Scientist: The target is the response regulator MprA from Burkholderiaceae: MHQPLRILVVDDHELGAQAVALAMTFAGYEAQFAFSGEDALRRLASWTPDIAILDVNMPPPNGFQLAATLRGRRDTEGIYLIAHTSMEESEVQNQGVQAGFDAFCRKGAGADPLMAIISDVQAPN

The starting nanobody, numbered sequentially rather than by an antibody scheme, is: QLQLVESGGGLVQAGGSMRLSCAASRNTRVPSVGWHRQAPGKQRELVAKIGIRSTDYADSVKGRFTISRDNTKNTVYLQMNSLKVEDTAVYYCAAYYISSKKEYWGQGTQVTVSS

Predicted starting complex, target first:
């Protein structure tokens, strides 16, 4: 038996963060949420996710800054980072790649697009 | 579109070691990668796979082969130790995208283990 993937949702829109985390929990993942980059860093002190879904438009540290911070630390550099944004991918892709994001997901279609990305990162049976 | 290029194959004596590399053309991490092999006259079989948290191995290679990745280079490795003649095959790396039902395959690299 293997444990479920751990997913951290970081978004300063509190109801949005909670809704995404709830959807992940219903899908069978172990999900937590944080409402700021600073709150996310505090949670990481005692709980390391496999996947982090980061809103890029947050008060500092914003999603790009948070991603770069995680890539700069040995204990978190391996986390799969998904940028979750209302902006078009073309508007954020260069900065997101430089910050260390592995994938991009546009907001506005519920949790299903995130679920598709997460299913791709699991090793098939 | 994704391109995978294997390297590192060749001729090796039984008991020896060899490391295969699979380089991906994307600048973002490929989420799931497997090594497969196909010996002459046999069906292609999974050898090892690596996801974001886990690795898995075929029983025939456990303890001898190690799959790993370097996310900074978007490269996956297969370290093969204690090689046997039975390990002779063409080795392919593959990337899997479950949500789109797509698989991407490299061209393969020959590994020949001589007695």
């Amino acid at each position: 038996m293997h444990q479920p993937l751990r997913i951290l949702v970081v978004d300063d829109h509190e109801l949005g963060a909670q809704a995404v985390a709830l959807a992940m929990t219903f899908a069978g993942y172990e999900a937590q949420f944080a409402f700021s980059g600073e709150d996310a860093l505090r949670r990481l002190a005692s709980w390391t996710p496999d996947i982090a879904i980061l809103d890029v438009n947050m008060p500092p540290p914003n999603g790009f800054q948070l991603a770069a911070t995680l890539r700069g630390r040995r204990d978190t550099e391996g986390i799969y980072l998904i940028a979750h944004t209302s902006m078009e991918e073309s508007e954020v892709q260069n900065q997101g790649v430089q910050a260390g994001f592995d994938a991009f997901c546009r907001k506005g279609a519920g949790a299903d697009p995130l679920m598709a990305i997460i299913s791709d990162v699991q090793a098939p049976n | 579109q994704l391109q995978l290029v294997e390297s590192g194959g060749g001729l090796v004596q039984a008991g020896g070691s060899m490391r295969l590399s699979c380089a991906a053309s994307r600048n973002t991490r490929v989420p799931s990668v497997g090594w497969h092999r196909q010996a002459p006259g046999k069906q292609r079989e999974l050898v090892a796979k690596i996801g974001i948290r886990s690795t898995d191995y075929a029983d025939s290679v456990k303890g001898r082969f190690t799959i790993s990745r370097d996310n900074t280079k978007n490269t996956v490795y297969l370290q093969m130790n204690s090689l046997k003649v039975e390990d002779t095959a063409v080795y392919y790396c593959a990337a899997y995208y479950i949500s789109s039902k797509k698989e991407y395959w490299g061209q393969g690299t020959q590994v020949t283990v001589s007695s």

Colleague: All structures and binding effects here are computed predictions, not laboratory measurements.

Scientist: Take R29M. In the binder's CDR1, R29 forms a salt bridge with target D102, hydrogen-bonds to the G78 and I79 backbone, and rests on Y80, near the like-charged R71. Is the mutant stronger than our reference, the starting design?

Colleague: No, it is predicted to be equivalent, so the reference stays. M29 lies against target Y80 and bonds to D102 through its backbone. Relief from R71's repulsion may offset the lost salt bridge.

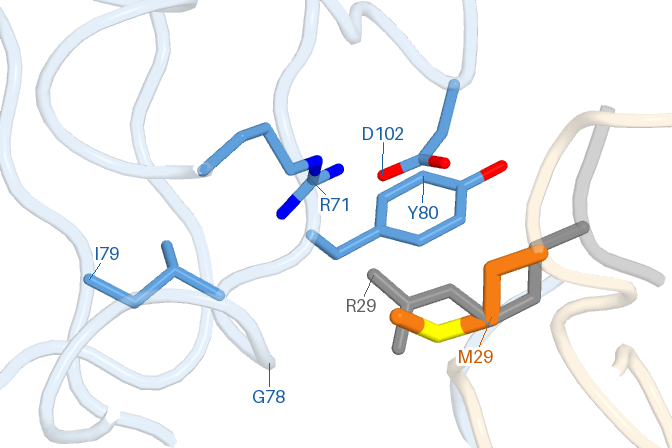
R29M by target R71, G78, I79, Y80 and D102, with the old side chain gray, the new one orange and target residues blue. Each close-up shows one of several predicted models, with close polar atoms joined by dashes; the text goes by what most predictions agree on, which may be fewer bonds.

Scientist: In CDR3, Y97 leans on target D120. True or false: Y97N changes binding very little.

Colleague: False; predicted binding deteriorates. The mutant cannot be placed reliably, so its contacts are unknown. Asparagine may be too short to replace the ring's packing.

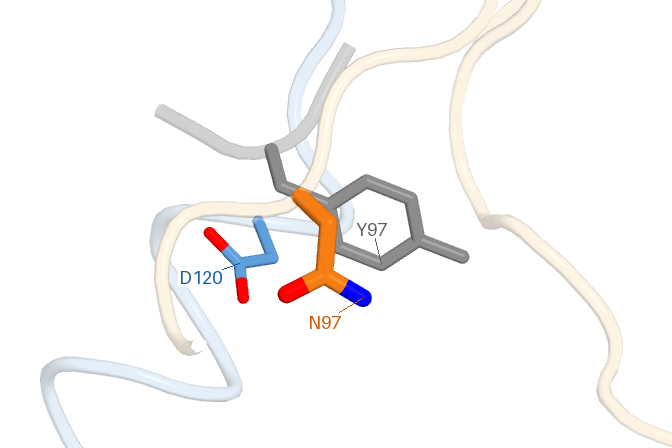
Y97N overlaid on the reference pose, beside target D120.

Scientist: G51S+I52S alters CDR2, where G51 grazes target V121 and A123, and I52 nestles among target L5, D50, I51, Y80 and V121. I need a binder at least as good as the reference. Does this clear that bar?

Colleague: No, it falls short in the prediction, with no dependable pose. Serine probably suits that largely hydrophobic patch poorly, but either mutation could be responsible.

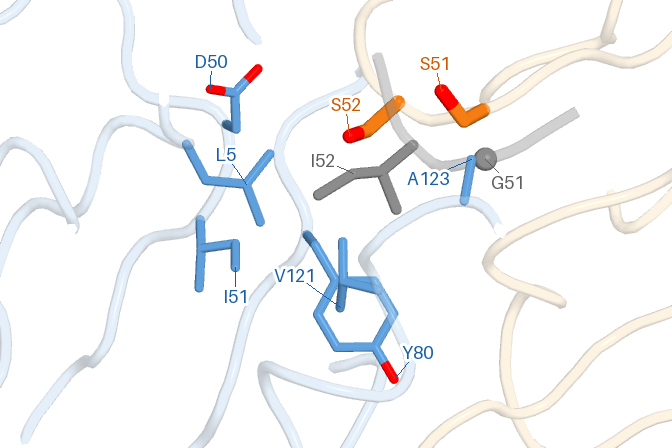
G51S+I52S with target L5, D50, I51, Y80, V121 and A123.

Scientist: S100 in CDR3 only brushes target D120. Good or bad for binding: S100R?

Colleague: Neither, as modelled. R100 also just skims D120, although binder S99 gains a hydrogen bond to the target's A116 backbone. An opposite charge seems to offer little from so peripheral a position.

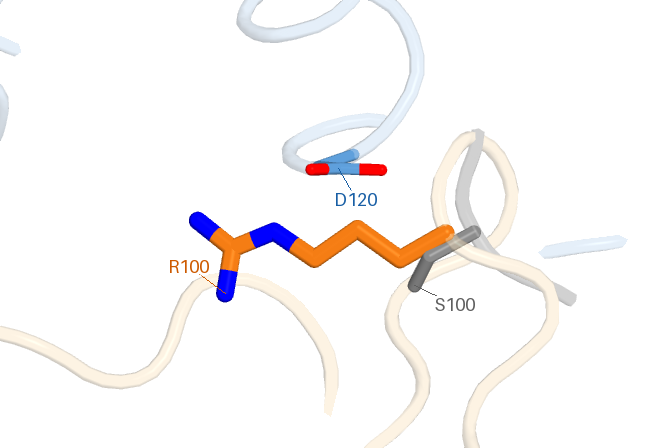
S100R near target D120.

Scientist: Its neighbor S99 touches target A116 and hydrogen-bonds to D120 through both backbone and side chain. Does S99M tighten or loosen the modelled complex?

Colleague: Neither, though the pose shifts. M99 meets target A103 instead, while CDR1 gains some contacts and loses others. Those exchanges may cancel out.

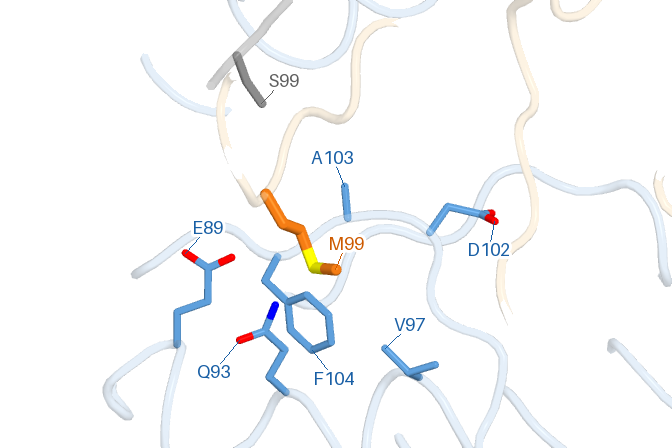
S99M with the old binder overlaid on the new pose, near target V97, D102, A103 and F104.

Scientist: R53 in CDR2 forms a salt bridge with target D50, touches Q3 and L5, and hydrogen-bonds to the Q3 and P4 backbone. Is R53F a stronger binder than the reference?

Colleague: No, it is predicted to be weaker, and its placement is uncertain. Phenylalanine can supply neither the charge nor those hydrogen bonds, which is the likely cost.

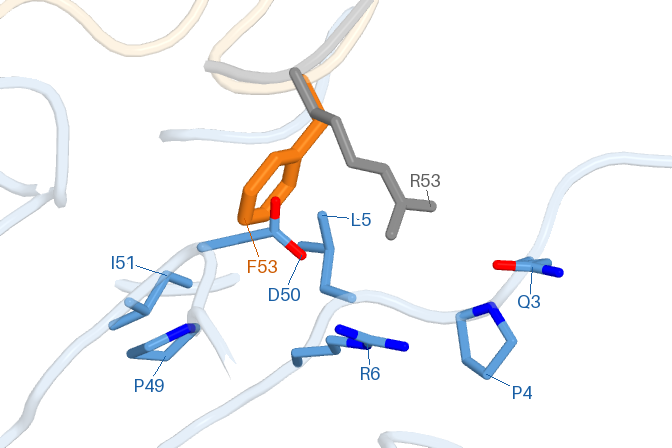
R53F overlaid on the reference pose, near target Q3, P4, L5 and D50.

Scientist: Back to binder R29, which pairs with target D102 beside Y80. True or false: R29W makes little difference.

Colleague: False; computed binding worsens, and no trustworthy pose emerges. Since flexible methionine is tolerated, the broad, rigid indole may be the wrong shape.

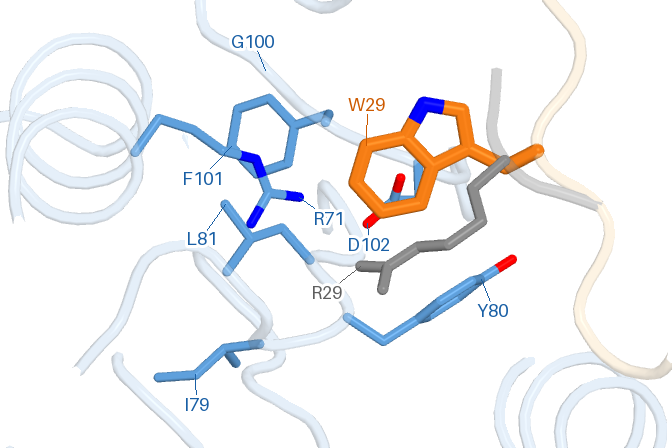
R29W overlaid on the reference pose, near target R71, I79, Y80 and D102.

Scientist: S99F replaces the CDR3 serine that contacts target A116 and D120. Is it at least as good as the reference?

Colleague: Yes, it matches it in the prediction, without displacing it. The pose moves, putting F99 against target D102, A103 and F104, while binder R29 loses its bonds to G78 and I79. Like methionine, it seems to trade one set of contacts for another.

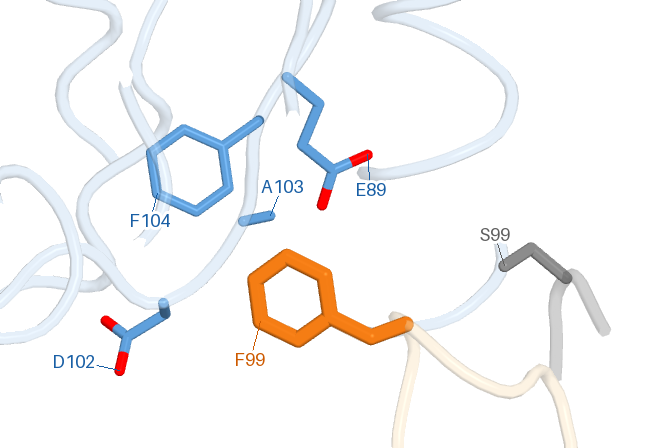
S99F with the old binder overlaid on the new pose, near target E89, D102, A103 and F104.

Scientist: S32 in CDR1 scarcely reaches target D120, Q122, A123 and P124. Good or bad for binding: S32N?

Colleague: Good, by a large predicted margin, and it becomes the reference. N32 hydrogen-bonds to the backbone of target D120 and V121 and touches P124. The longer amide probably reaches carbonyls at the helix end that serine cannot. Meanwhile, binder P31 takes over from R29 in touching target Y80.

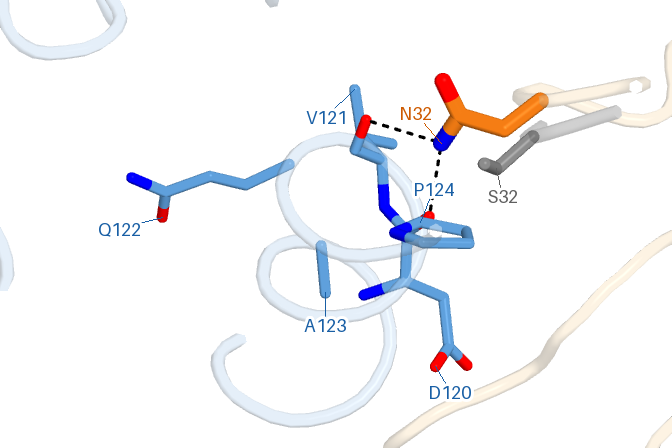
S32N with target D120, V121, Q122, A123 and P124.

Scientist: Binder Y97 still rests on target D120. Does Y97R tighten or loosen the complex?

Colleague: Neither; modelled binding is about the same, so tyrosine stays. R97 keeps the packing and adds a salt bridge to D120. The cost of stripping water from the charges may cancel the benefit.

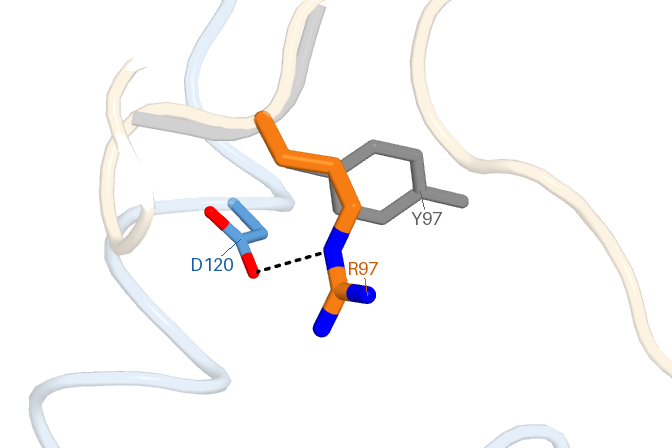
Y97R beside target D120.

Scientist: Y96 in CDR3 lies against target P124. Is the Y96F mutant stronger than the reference?

Colleague: Yes, it is predicted to be stronger, making S32N+Y96F the reference. F96 has no persistent contact with the target, so the contacts don't explain why removing the hydroxyl helps.

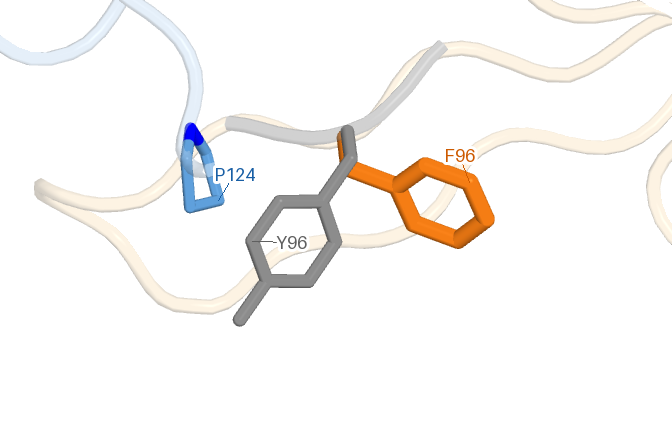
Y96F near target P124.

Scientist: Binder R29 still holds target D102 and the G78 and I79 backbone. True or false: R29L changes binding very little.

Colleague: False; predicted binding deteriorates sharply, with no reliable pose. Leucine gives up the polar bonds and, being branched and shorter, may not adapt as methionine does. That comparison is tentative because the references differ.

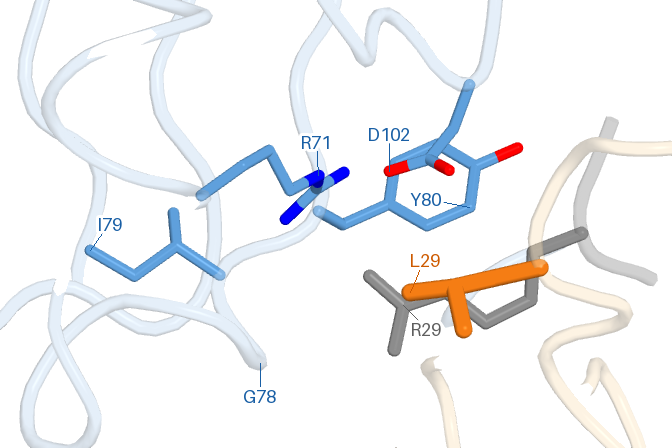
R29L with target R71, G78, I79, Y80 and D102.

Scientist: Consider Y97R with F96 now next door, again replacing the ring that rests on target D120. Does it at least match the reference?

Colleague: No, its computed binding falls short. R97 forms the salt bridge, and binder N32, F96 and I98 gain contacts with target Q122, P124 and S119, respectively. Those gains leave the decline unexplained; the mutation's effect appears to depend on its neighbors.

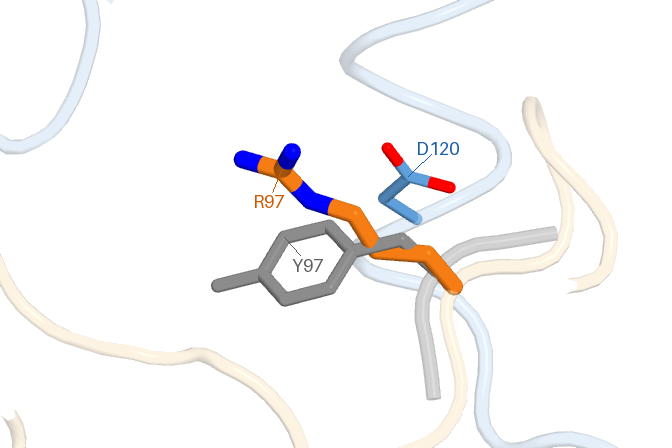
Y97R and target D120.

Scientist: Binder S100 now has no lasting contact with the target. Good or bad: S100T?

Colleague: Neither, in the prediction, and the reference stands. T100 also stays clear of the target, so its extra methyl presumably has nothing to engage.

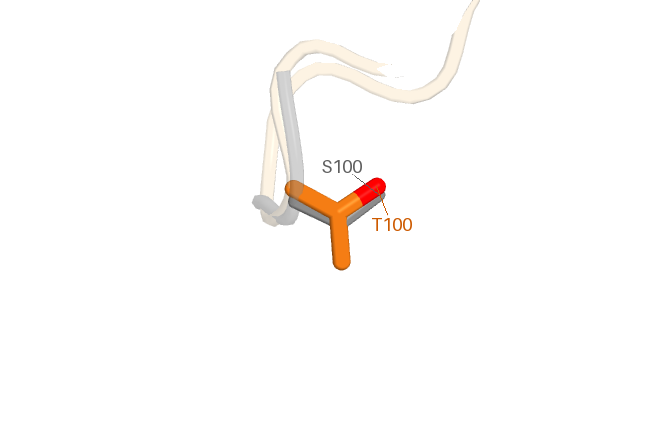
S100T, with no target residue close enough to be drawn.

Scientist: I98Q+S100T combines that mutation with one at CDR3's I98, which touches target A123 and P124 and bonds to D120 through its backbone. Does the pair tighten or loosen the complex?

Colleague: It tightens the modelled complex, and both mutations enter the reference. Q98 keeps the backbone bond and settles against target S119, while T100 makes no steady contact. Since S100T alone is neutral, I98Q probably supplies the gain, perhaps because a flexible polar chain suits the surface around S119.

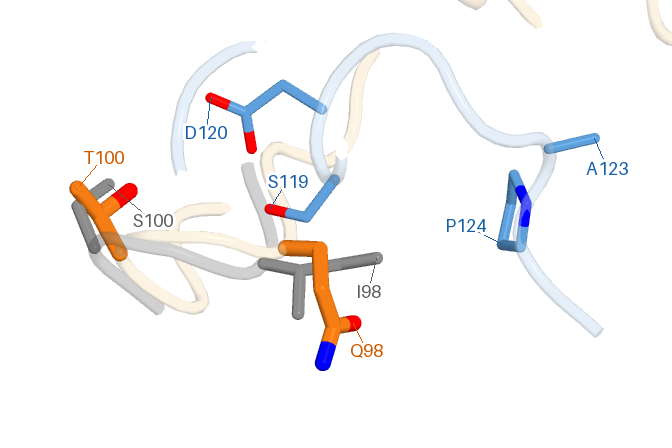
I98Q+S100T with target S119, D120, A123 and P124.

Scientist: Q98H replaces that glutamine, with its contacts to target S119 and D120. Is this mutant stronger?

Colleague: No, it is predicted to be far weaker. H98 retains the backbone bond to D120 but loses S119. Polarity alone seems insufficient, and the ring may lack glutamine's reach and flexibility.

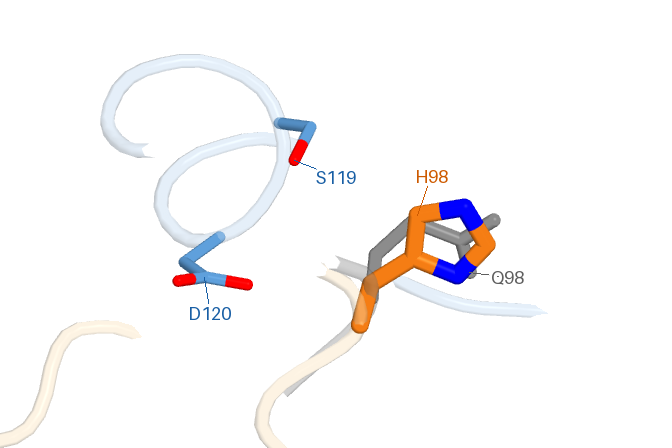
Q98H with target S119 and D120.

Scientist: Binder R53 engages target L5, D50 and the Q3 and P4 backbone. True or false: R53V leaves binding much the same.

Colleague: False; modelled binding weakens. V53 still touches L5 and D50, but the salt bridge and hydrogen bonds vanish, and binder N32 loses its bond to target V121. Together with R53F, this suggests that hydrophobic packing cannot replace arginine's polar bonds here.

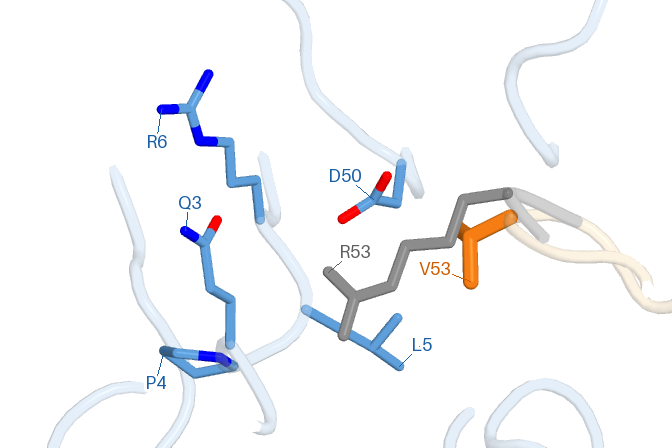
R53V with target Q3, P4, L5, R6 and D50.

Scientist: Binder N32 bonds to the backbone of target D120, V121 and Q122, while binder S99 contacts A116 and D120. Does N32I+S99N hold its own against the reference?

Colleague: No, it falls far short in the prediction. I32 merely touches target A123, N99 loses the side-chain bond to D120, and binder Q98 leaves S119. Isoleucine's inability to make the amide's hydrogen bonds is a plausible cause, but the two mutations aren't separated.

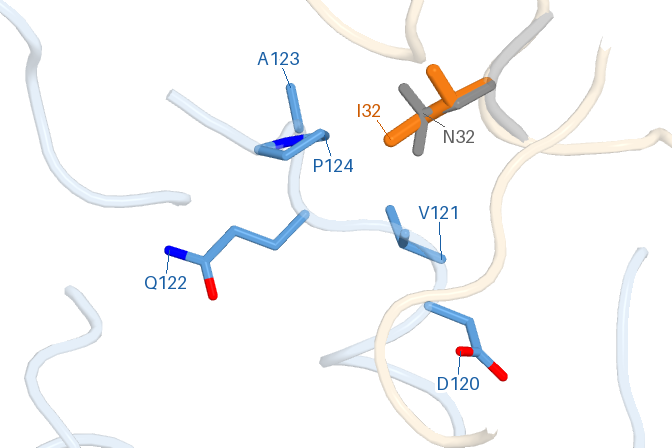
N32I with target D120, V121, Q122, A123 and P124.

Scientist: Binder I52 sits on target Y80 and V121, and binder Y97 on D120. Good or bad for binding: I52V+Y97R?

Colleague: Bad, with a large predicted loss. V52 keeps both contacts and adds target D50, R97 forms a salt bridge with D120, and binder R53 stops packing against D50. Y97R alone is already unfavorable beside F96, and valine may fill the hydrophobic patch less well, but their shares are unknown.

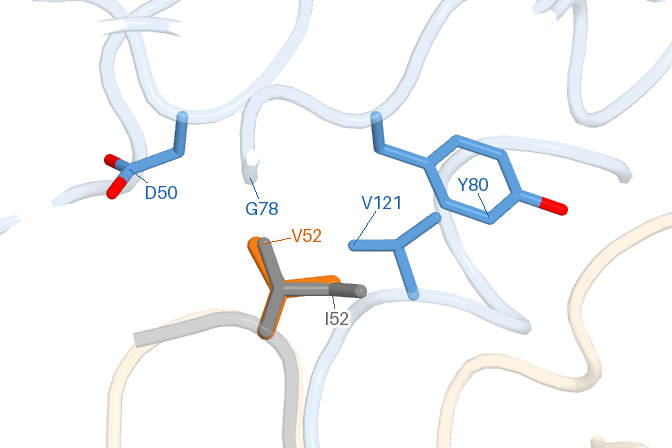
I52V with target D50, G78, Y80 and V121.

Scientist: Which design is best overall?

Colleague: S32N+Y96F+I98Q+S100T, which has a confidently modelled interface and is predicted to bind far better than the start: QLQLVESGGGLVQAGGSMRLSCAASRNTRVPNVGWHRQAPGKQRELVAKIGIRSTDYADSVKGRFTISRDNTKNTVYLQMNSLKVEDTAVYYCAAFYQSTKKEYWGQGTQVTVSS

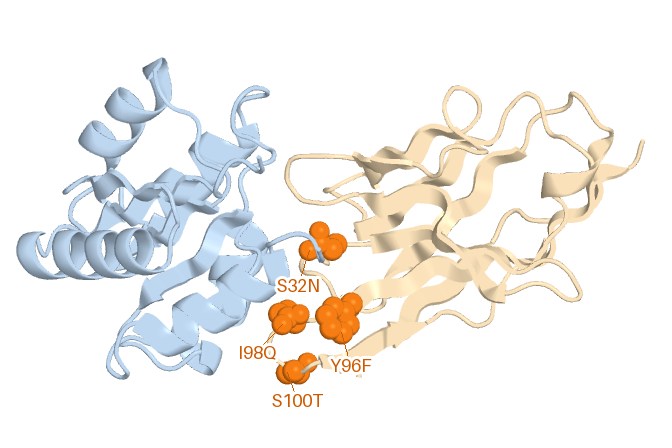
The whole final complex, with the target pale blue, the binder pale orange and side chains that differ from the start as orange spheres.

Scientist: What does this target want from a binder?

Colleague: The predictions favor hydrogen bonds to its exposed backbone, supported by well-placed charges. The clearest gain comes from asparagine at binder position 32, reaching target D120 through Q122. Arginine at 53 suits target D50 and the Q3 and P4 backbone. Arginine at 29 does similar work with target D102, G78 and I79, although methionine matches it in the starting design. Binder I52 provides hydrophobic contact with target Y80 and V121.

In CDR3, the predictions favor phenylalanine at 96, tyrosine at 97 against target D120, and glutamine at 98 against S119. Binder S99 bonds to D120, and larger hydrophobic residues there shift the pose without benefit. Position 100 seems to matter little.

They disfavor leucine or tryptophan at 29, phenylalanine or valine at 53, asparagine at 97 and histidine at 98, along with the paired mutations that shrink I52 or remove N32's amide. Nor do they reward a salt bridge for its own sake: arginine at 97 forms one each time and never improves predicted binding.